# Reshaping a minibinder for 2-phospho-L-lactate guanylyltransferase

A loop arginine stands out at this site, its long, charged side chain met by a glutamate, a tryptophan and a leucine from the starting binder. The target is 2-phospho-L-lactate guanylyltransferase from Pseudomonadota, and the binder is a 65-residue design that engages it mainly through its second helix.

Target sequence: MTVSAFVPIKKFSSSKERLSNVLDSIDRSKLAEQMAKHTIKTLFDSNICDSITIVTNDKDLRFINTVSYFTELPLNQALHEAIASKPDHDITLVMHADLPRINEKDLQKFKDSFTKTKISIISDLHKIGTNCLMYDSSLNFNLKFGEDSYALFIKEFESNELMHQEICLPSLQDDLDSEEDYFKLNQYING

Starting binder: MSEESEEEEFREMFREMLREFREFVRDNPDFFGGGEEGREEVFLWFIAWFLLFLRRFEVRRRERQ

A model of the two together, with the target as the first chain:
Amino acid sequence: MTVSAFVPIKKFSSSKERLSNVLDSIDRSKLAEQMAKHTIKTLFDSNICDSITIVTNDKDLRFINTVSYFTELPLNQALHEAIASKPDHDITLVMHADLPRINEKDLQKFKDSFTKTKISIISDLHKIGTNCLMYDSSLNFNLKFGEDSYALFIKEFESNELMHQEICLPSLQDDLDSEEDYFKLNQYING
Amino acid sequence: MSEESEEEEFREMFREMLREFREFVRDNPDFFGGGEEGREEVFLWFIAWFLLFLRRFEVRRRERQ
């Protein structure tokens, strides 16, 4: 069975700050890029997938051992288009690139837990968002990444009578959206 | 929970985060070369691990309330 991975990555934006503070000394774009490199390298080294496609709105974004799919469509539509464009694959894996604690052992556990009869889903730490999704590529349902995606995916699966299972692997539930987390930290410090 | 008890939990979780971060640096030498670039990378990754620690501490606080 062939596993095709799709990793959505938006263009890394350069932040131009009007005000200086301690948080502004952190190169947030560089950290996000380093996390994406680490996530993708770890995913490749784990050998759980046969291909990795970067789904991105940045024409110039490249990672070693991947293929880039350029699109300016919104996230879920972009993923649907990229997945549909990939010839013959048995299993679809969607994974975000902001998983700083990702490791090969837990990726192998995630792969080993998969069955073609169930969609495997890994939430974020708060069980609000969705970090990983693995499913039989022949299944037909709408991708629900974005705000409150975990609950939206469960609702989508149930309304389509699709069996699913939540996989709990802390290293894959630890995501870091550097811009959102920096915003929250900044509000805490300055609020 | 008392303010002193919450502060102690924070310190314990922070010490654990530091231990794990040192192991991460040791286990990922490709990210942590020498010189100025290596120091910047250690700083950036420490910030990432610290932010993850704050989120986990906040989760545990909410679950106790």

The structures and the effects on binding all come from computational predictions of the interface, with nothing measured. Every swap is in the binder, and each mutant is compared with the current lead, the best design up to that point.

## E to R at position 20, F to W at position 31

This mutant is predicted to bind less well than the starting design. Originally, E20 forms a salt bridge with that arginine, target R101, while F31 rests against target H38. The mutant cannot be placed reliably, so its contacts are unknown. Facing one arginine with another probably costs something, though the larger ring at 31 may also contribute. Neither swap is kept.

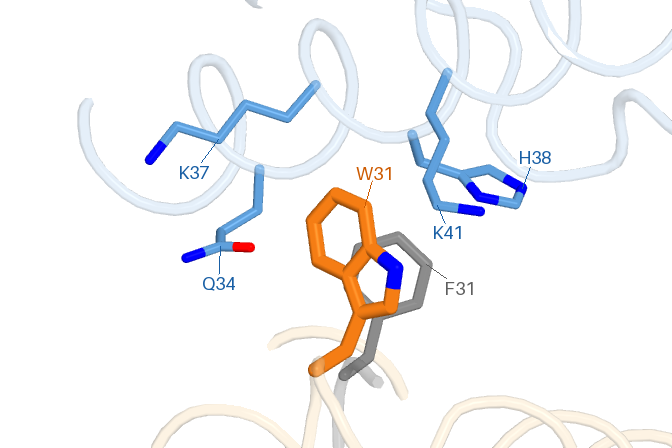
F to W at position 31 near target Q34, K37, H38 and K41, with the old side chain gray, the new one orange and target residues blue. Here and below, any dashes link polar atoms that lie close in one sampled model; only those that persist from model to model count as bonds in the text.

## E to I at position 41

With isoleucine here, predicted binding improves. The glutamate only grazes target Q34; the isoleucine lightly contacts both Q34 and K30, and binder F31 gains target K41. A nonpolar side chain may suit the methylene stretches of Q34 and K30 better than an unpaired carboxylate does. This becomes the current lead.

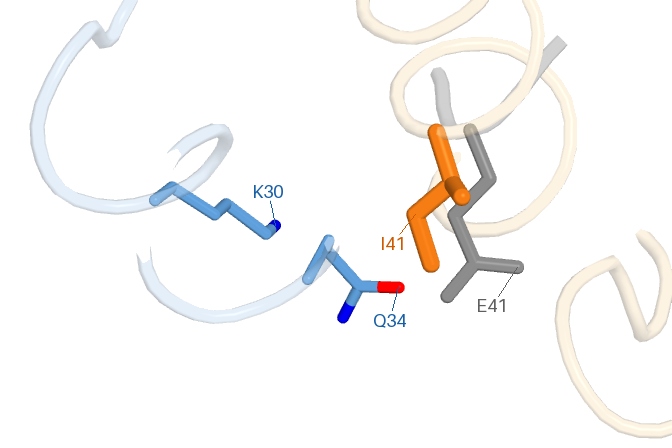
E to I at position 41, with target K30 and Q34.

## A to G at position 48

The computed verdict on this mutant is a weaker binder. The alanine methyl sits against target L31, whereas glycine only skims L31 and L176. Removing it likely leaves a small hydrophobic gap and makes the helix more flexible. Alanine stays.

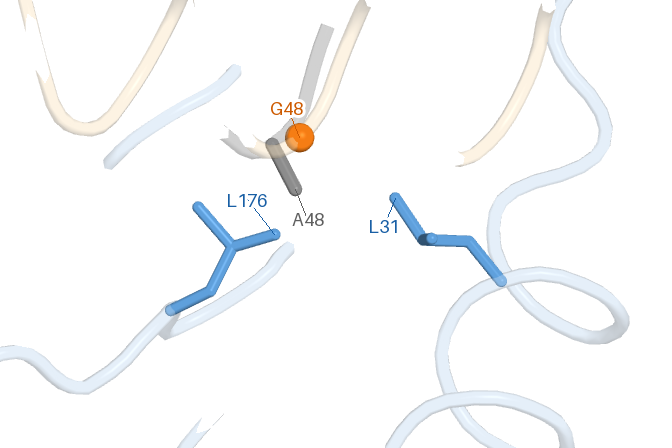
A to G at position 48, with target L31 and L176.

## W to L at position 49, R to K at position 55

With both swaps introduced, predicted affinity rises. Leucine makes much lighter contact with target R101 than tryptophan did, while binder E20 now lies against that arginine. K55 preserves the salt bridges to target D175 and D181 and the hydrogen bond to the D175 backbone, trading contact with L125 for packing against D181.

Elsewhere, binder F31 exchanges target K41 for Q34, and binder E40 comes near the like-charged target D27. Neither swap can be credited alone, and both carry forward.

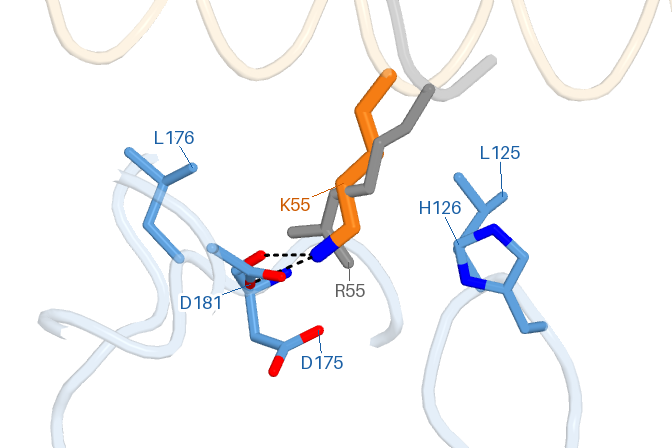
R to K at position 55, with target L125, H126, D175, L176 and D181.

## E to D at position 37, K to A at position 55

Together, these swaps give a lower predicted affinity. D37 turns a glancing contact with target K30 into a salt bridge. A55, however, gives up the salt bridges to target D175 and D181 and the backbone hydrogen bond, and merely brushes L125. Leaving those aspartates without their partner probably outweighs the new ion pair. The current lead stands.

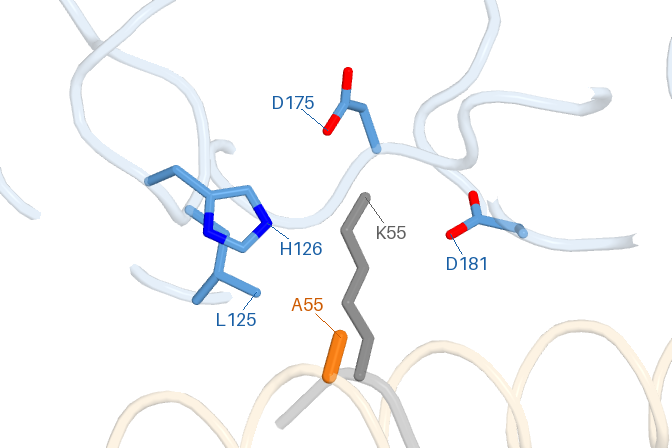
K to A at position 55, with target L125, H126, D175 and D181.

## E to K at position 20, R to K at position 56

Against this mutant, the current lead is predicted to be much the better binder. In the lead, E20 pairs with target R101, and R56 pairs with target D174 despite lying near R101. The mutant has no dependable binding mode. Again a positive charge at 20 accompanies a loss, suggesting repulsion from R101, although the swap at 56 could share the blame.

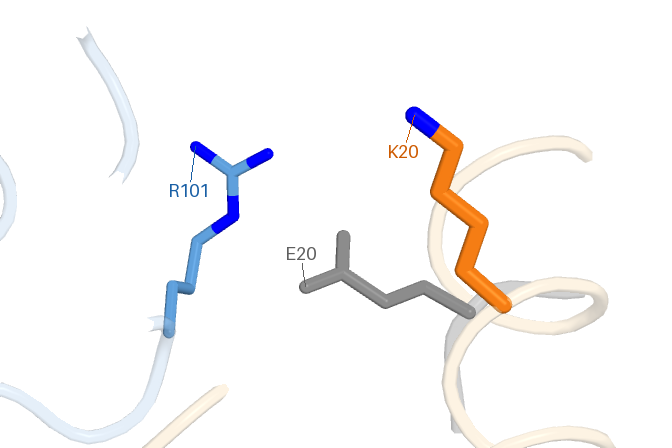
E to K at position 20 beside target R101, with the mutant laid onto the earlier design's pose.

## I to V at position 41

Here the modelled result is a loss relative to the current lead. Both side chains lie against target Q34, so the contacts do not explain the difference. Isoleucine's extra carbon may simply cover that surface better, and it is retained.

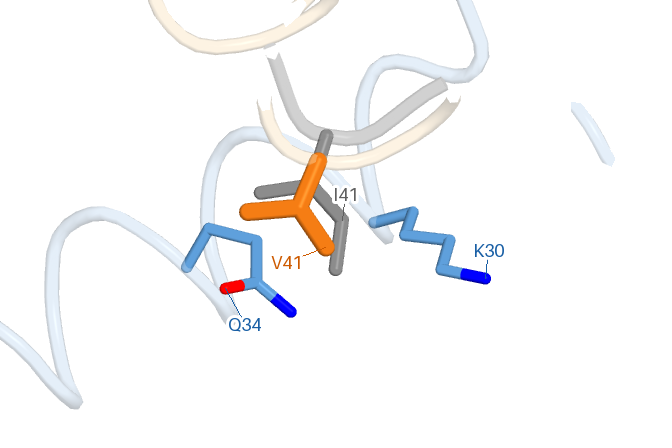
I to V at position 41, with target K30 and Q34.

## F to Y at position 24, L to Y at position 44

With these tyrosines present, predicted binding is greatly diminished. In the current lead, F24 contacts target H38, and L44 nestles against target K30 and L31. No convincing complex emerges for the mutant. A bulky phenol may not fit where the leucine sits, but the added hydroxyl at 24 could matter too. Both swaps are dropped.

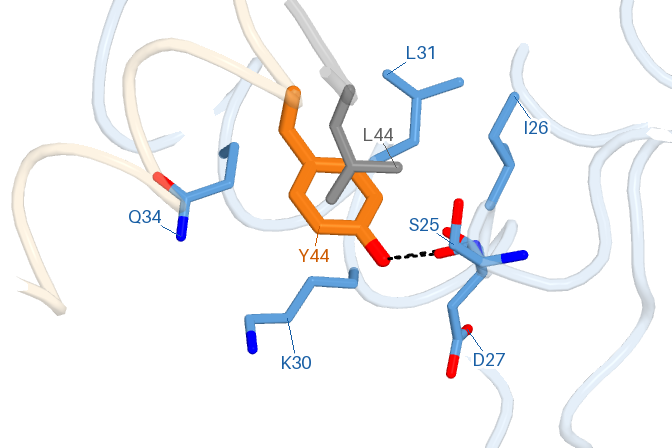
L to Y at position 44, with target S25, I26, D27, K30, L31 and Q34.

## E to Q at position 40, W to E at position 45

The prediction for this mutant is a severely impaired binder. E40 normally forms a salt bridge with target K30, and W45 spreads across target Q34, M35, H38 and P100. The mutant's position on the target is unresolved. Putting a carboxylate on that partly hydrophobic patch is probably costly, and glutamine cannot replace the charge at 40. The current lead is unchanged.

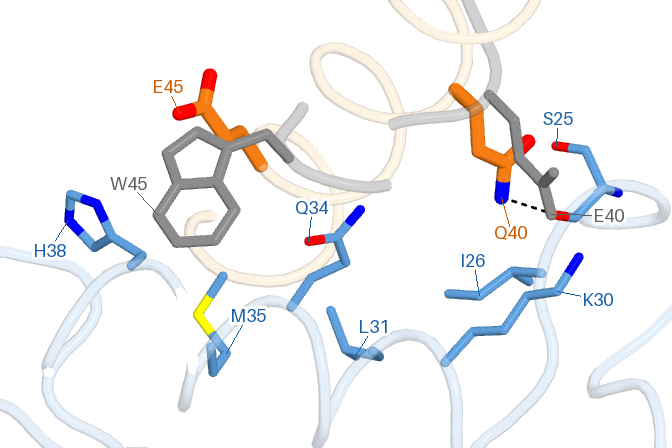
W to E at position 45 and E to Q at position 40, with target S25, I26, K30, L31, Q34, M35 and H38.

## W to T at position 45, L to I at position 54

With these swaps in place, computed affinity falls. Threonine retains only a faint contact with target Q34, abandoning M35, H38 and P100. Position 54 shifts from target I189 to L185 and Y188. Among other adjustments, binder A48 reaches target P100 and binder L51 loses target Y182. The missing ring is the likelier cause, though it is not tested alone. Neither swap survives.

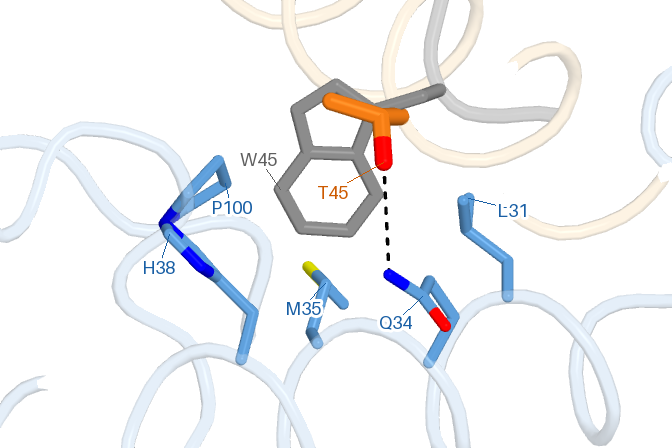
W to T at position 45, with target L31, Q34, M35, H38 and P100.

## L to Y at position 51, R to I at position 56

These swaps leave predicted affinity badly compromised. In the current lead, L51 fits among target L176, Y182 and L185, while R56 supplies the salt bridge to target D174. The mutant cannot be docked with any certainty. Tyrosine may crowd the hydrophobic pocket, and isoleucine offers the aspartate no charge. Both are discarded.

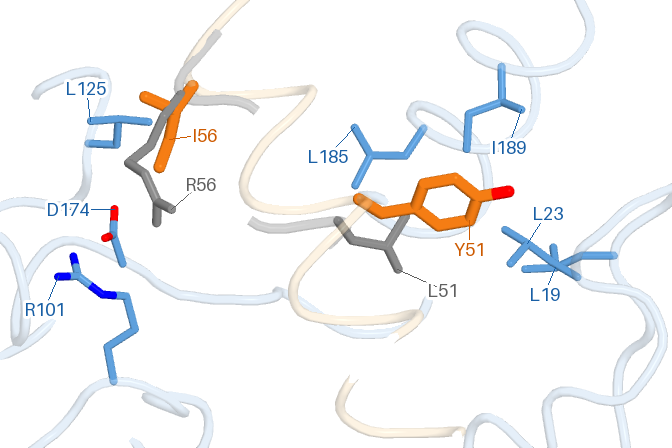
L to Y at position 51 and R to I at position 56, laid onto the earlier design's pose, with target L19, L23, R101, L125, D174, L185 and I189.

## F to H at position 24, L to W at position 51

Adopting this pair would give a far weaker predicted binder than the current lead. Histidine puts a more polar ring where F24 meets target H38, and tryptophan greatly enlarges the residue facing target L176, Y182 and L185. Again the complex is too uncertain to read. Both aromatics tried at 51 accompany large losses, suggesting limited room, though each comes with another swap.

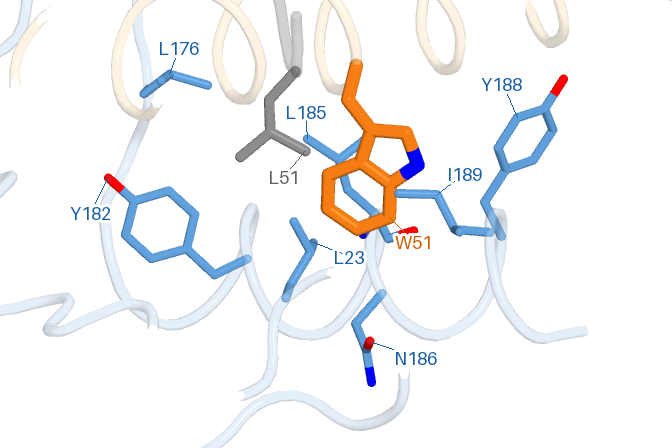
L to W at position 51, laid onto the earlier design's pose, with target L23, L176, Y182, L185, N186, Y188 and I189.

## F to M at position 24, P to R at position 29

For this mutant, the predicted result is a gain over the current lead. Position 24 leaves target H38 and, as a flexible methionine, lies against target R101. Neither proline nor arginine at 29 makes a lasting target contact, but the neighboring loop residues gain some. Binder D30 forms a salt bridge with target K41, albeit near the like-charged D45, and binder F31 adds target K37. Binder E40 also moves clear of target D27.

Replacing proline may let the loop settle differently, although the two effects cannot be separated. Both swaps enter the current lead.

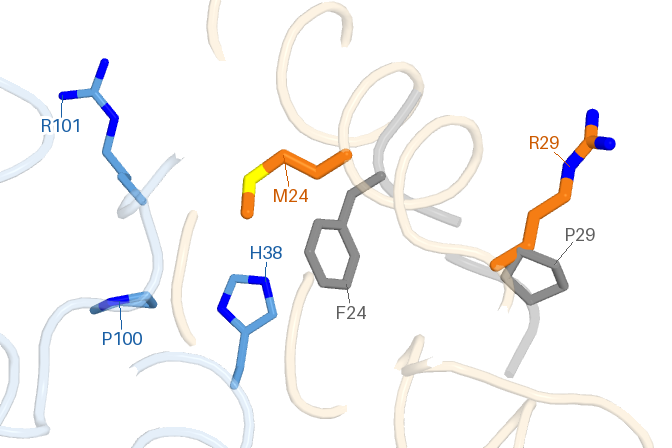
F to M at position 24 and P to R at position 29, with target H38, P100 and R101.

## E to R at position 12, W to F at position 45

In the presence of these swaps, predicted binding is essentially unaffected. Position 12 has no stable target contact either way. Phenylalanine still covers target Q34, M35, H38 and P100, but lacks tryptophan's hydrogen bond to the P100 backbone. Binder M24 loses target R101, and binder F31 loses target Q34. Set beside the threonine and glutamate mutants, this suggests aromatic coverage matters more than the hydrogen bond. With no gain, the current lead stays.

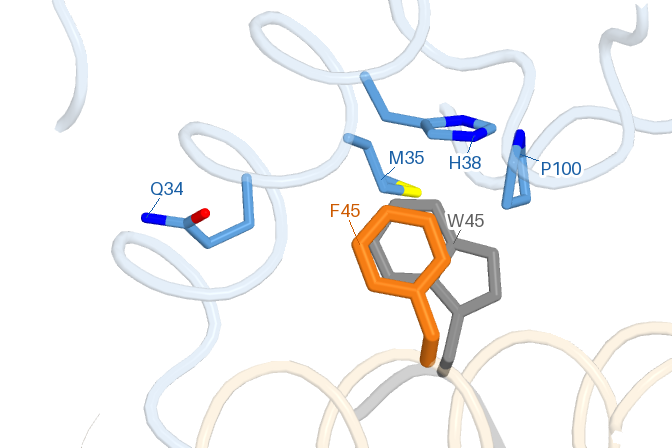
W to F at position 45, with target Q34, M35, H38 and P100.

## L to N at position 52, K to R at position 55

The modelled verdict here is a poorer binder. Asparagine keeps target R101 and D174 and adds a hydrogen bond to the D175 backbone, but loses leucine's contacts with P100 and L176. R55 maintains the salt bridges to target D175 and D181 and regains L125. The new hydrogen bond may not repay the lost hydrophobic packing, though reverting to arginine could also cost something. Neither swap is adopted.

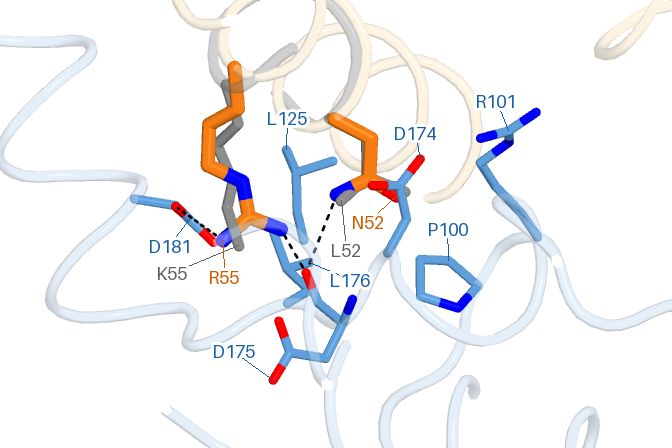
K to R at position 55 and L to N at position 52, with target P100, R101, L125, D174, D175, L176 and D181.

## L to D at position 44, E to Q at position 58

With this pair introduced, expected affinity drops. D44 forms a salt bridge with target K30 and contacts I26, but loses L31. Position 58 goes from no steady contact to skimming target L185 and Y188. Nearby, binder A48 shifts from target P100 to L31, and binder L49 loses target R101. A charge is probably a poor substitute for leucine beside these nonpolar residues, and the current lead is retained.

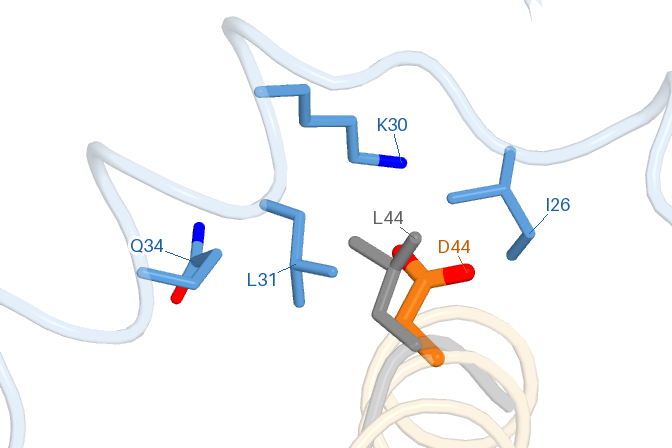
L to D at position 44, with target I26, K30, L31 and Q34.

## The overall best design

The best design carries F to M at position 24, P to R at position 29, E to I at position 41, W to L at position 49 and R to K at position 55. It is predicted to bind far better than the start, with a confidently modelled interface.

Final binder: MSEESEEEEFREMFREMLREFREMVRDNRDFFGGGEEGREIVFLWFIALFLLFLKRFEVRRRERQ

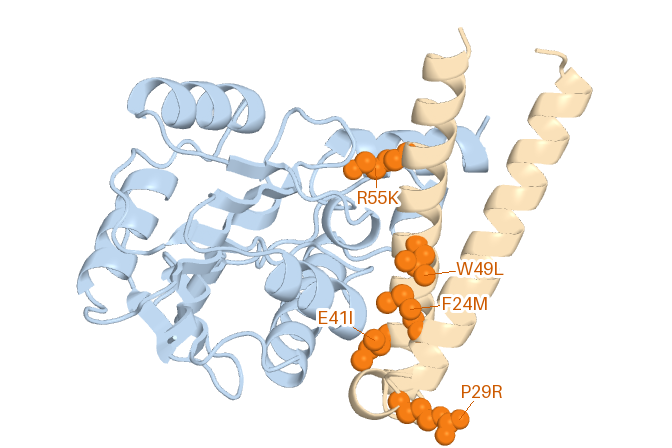
The whole final complex, with the target pale blue, the binder pale orange and side chains that differ from the start as orange spheres.

## What this target wants from a binder

The predictions favor a closely fitted hydrophobic face on the binder's second helix. Position 45 suits an aromatic, W or F, over target Q34, M35, H38 and P100. Leucine suits 44 against target K30 and L31, 51 among target L176, Y182 and L185, and 52 against target P100 and L176. The only swaps tested alone favor isoleucine at 41 and alanine at 48.

Around that face, the predictions favor complementary charges: binder E20 with target R101, E40 with target K30, R56 with target D174, and a basic residue at 55 with target D175 and D181. Lysine at 55 with leucine at 49, and methionine at 24 with arginine at 29, are supported only as pairs.

They argue against a positive charge at 20, aromatics at 44 or 51, small or acidic residues at 45, and trimming 41, 48 or 55, with the caveat that most of this rests on double mutants. In these models, a new salt bridge or hydrogen bond does not rescue a mutant that gives up hydrophobic packing at 44 or 52.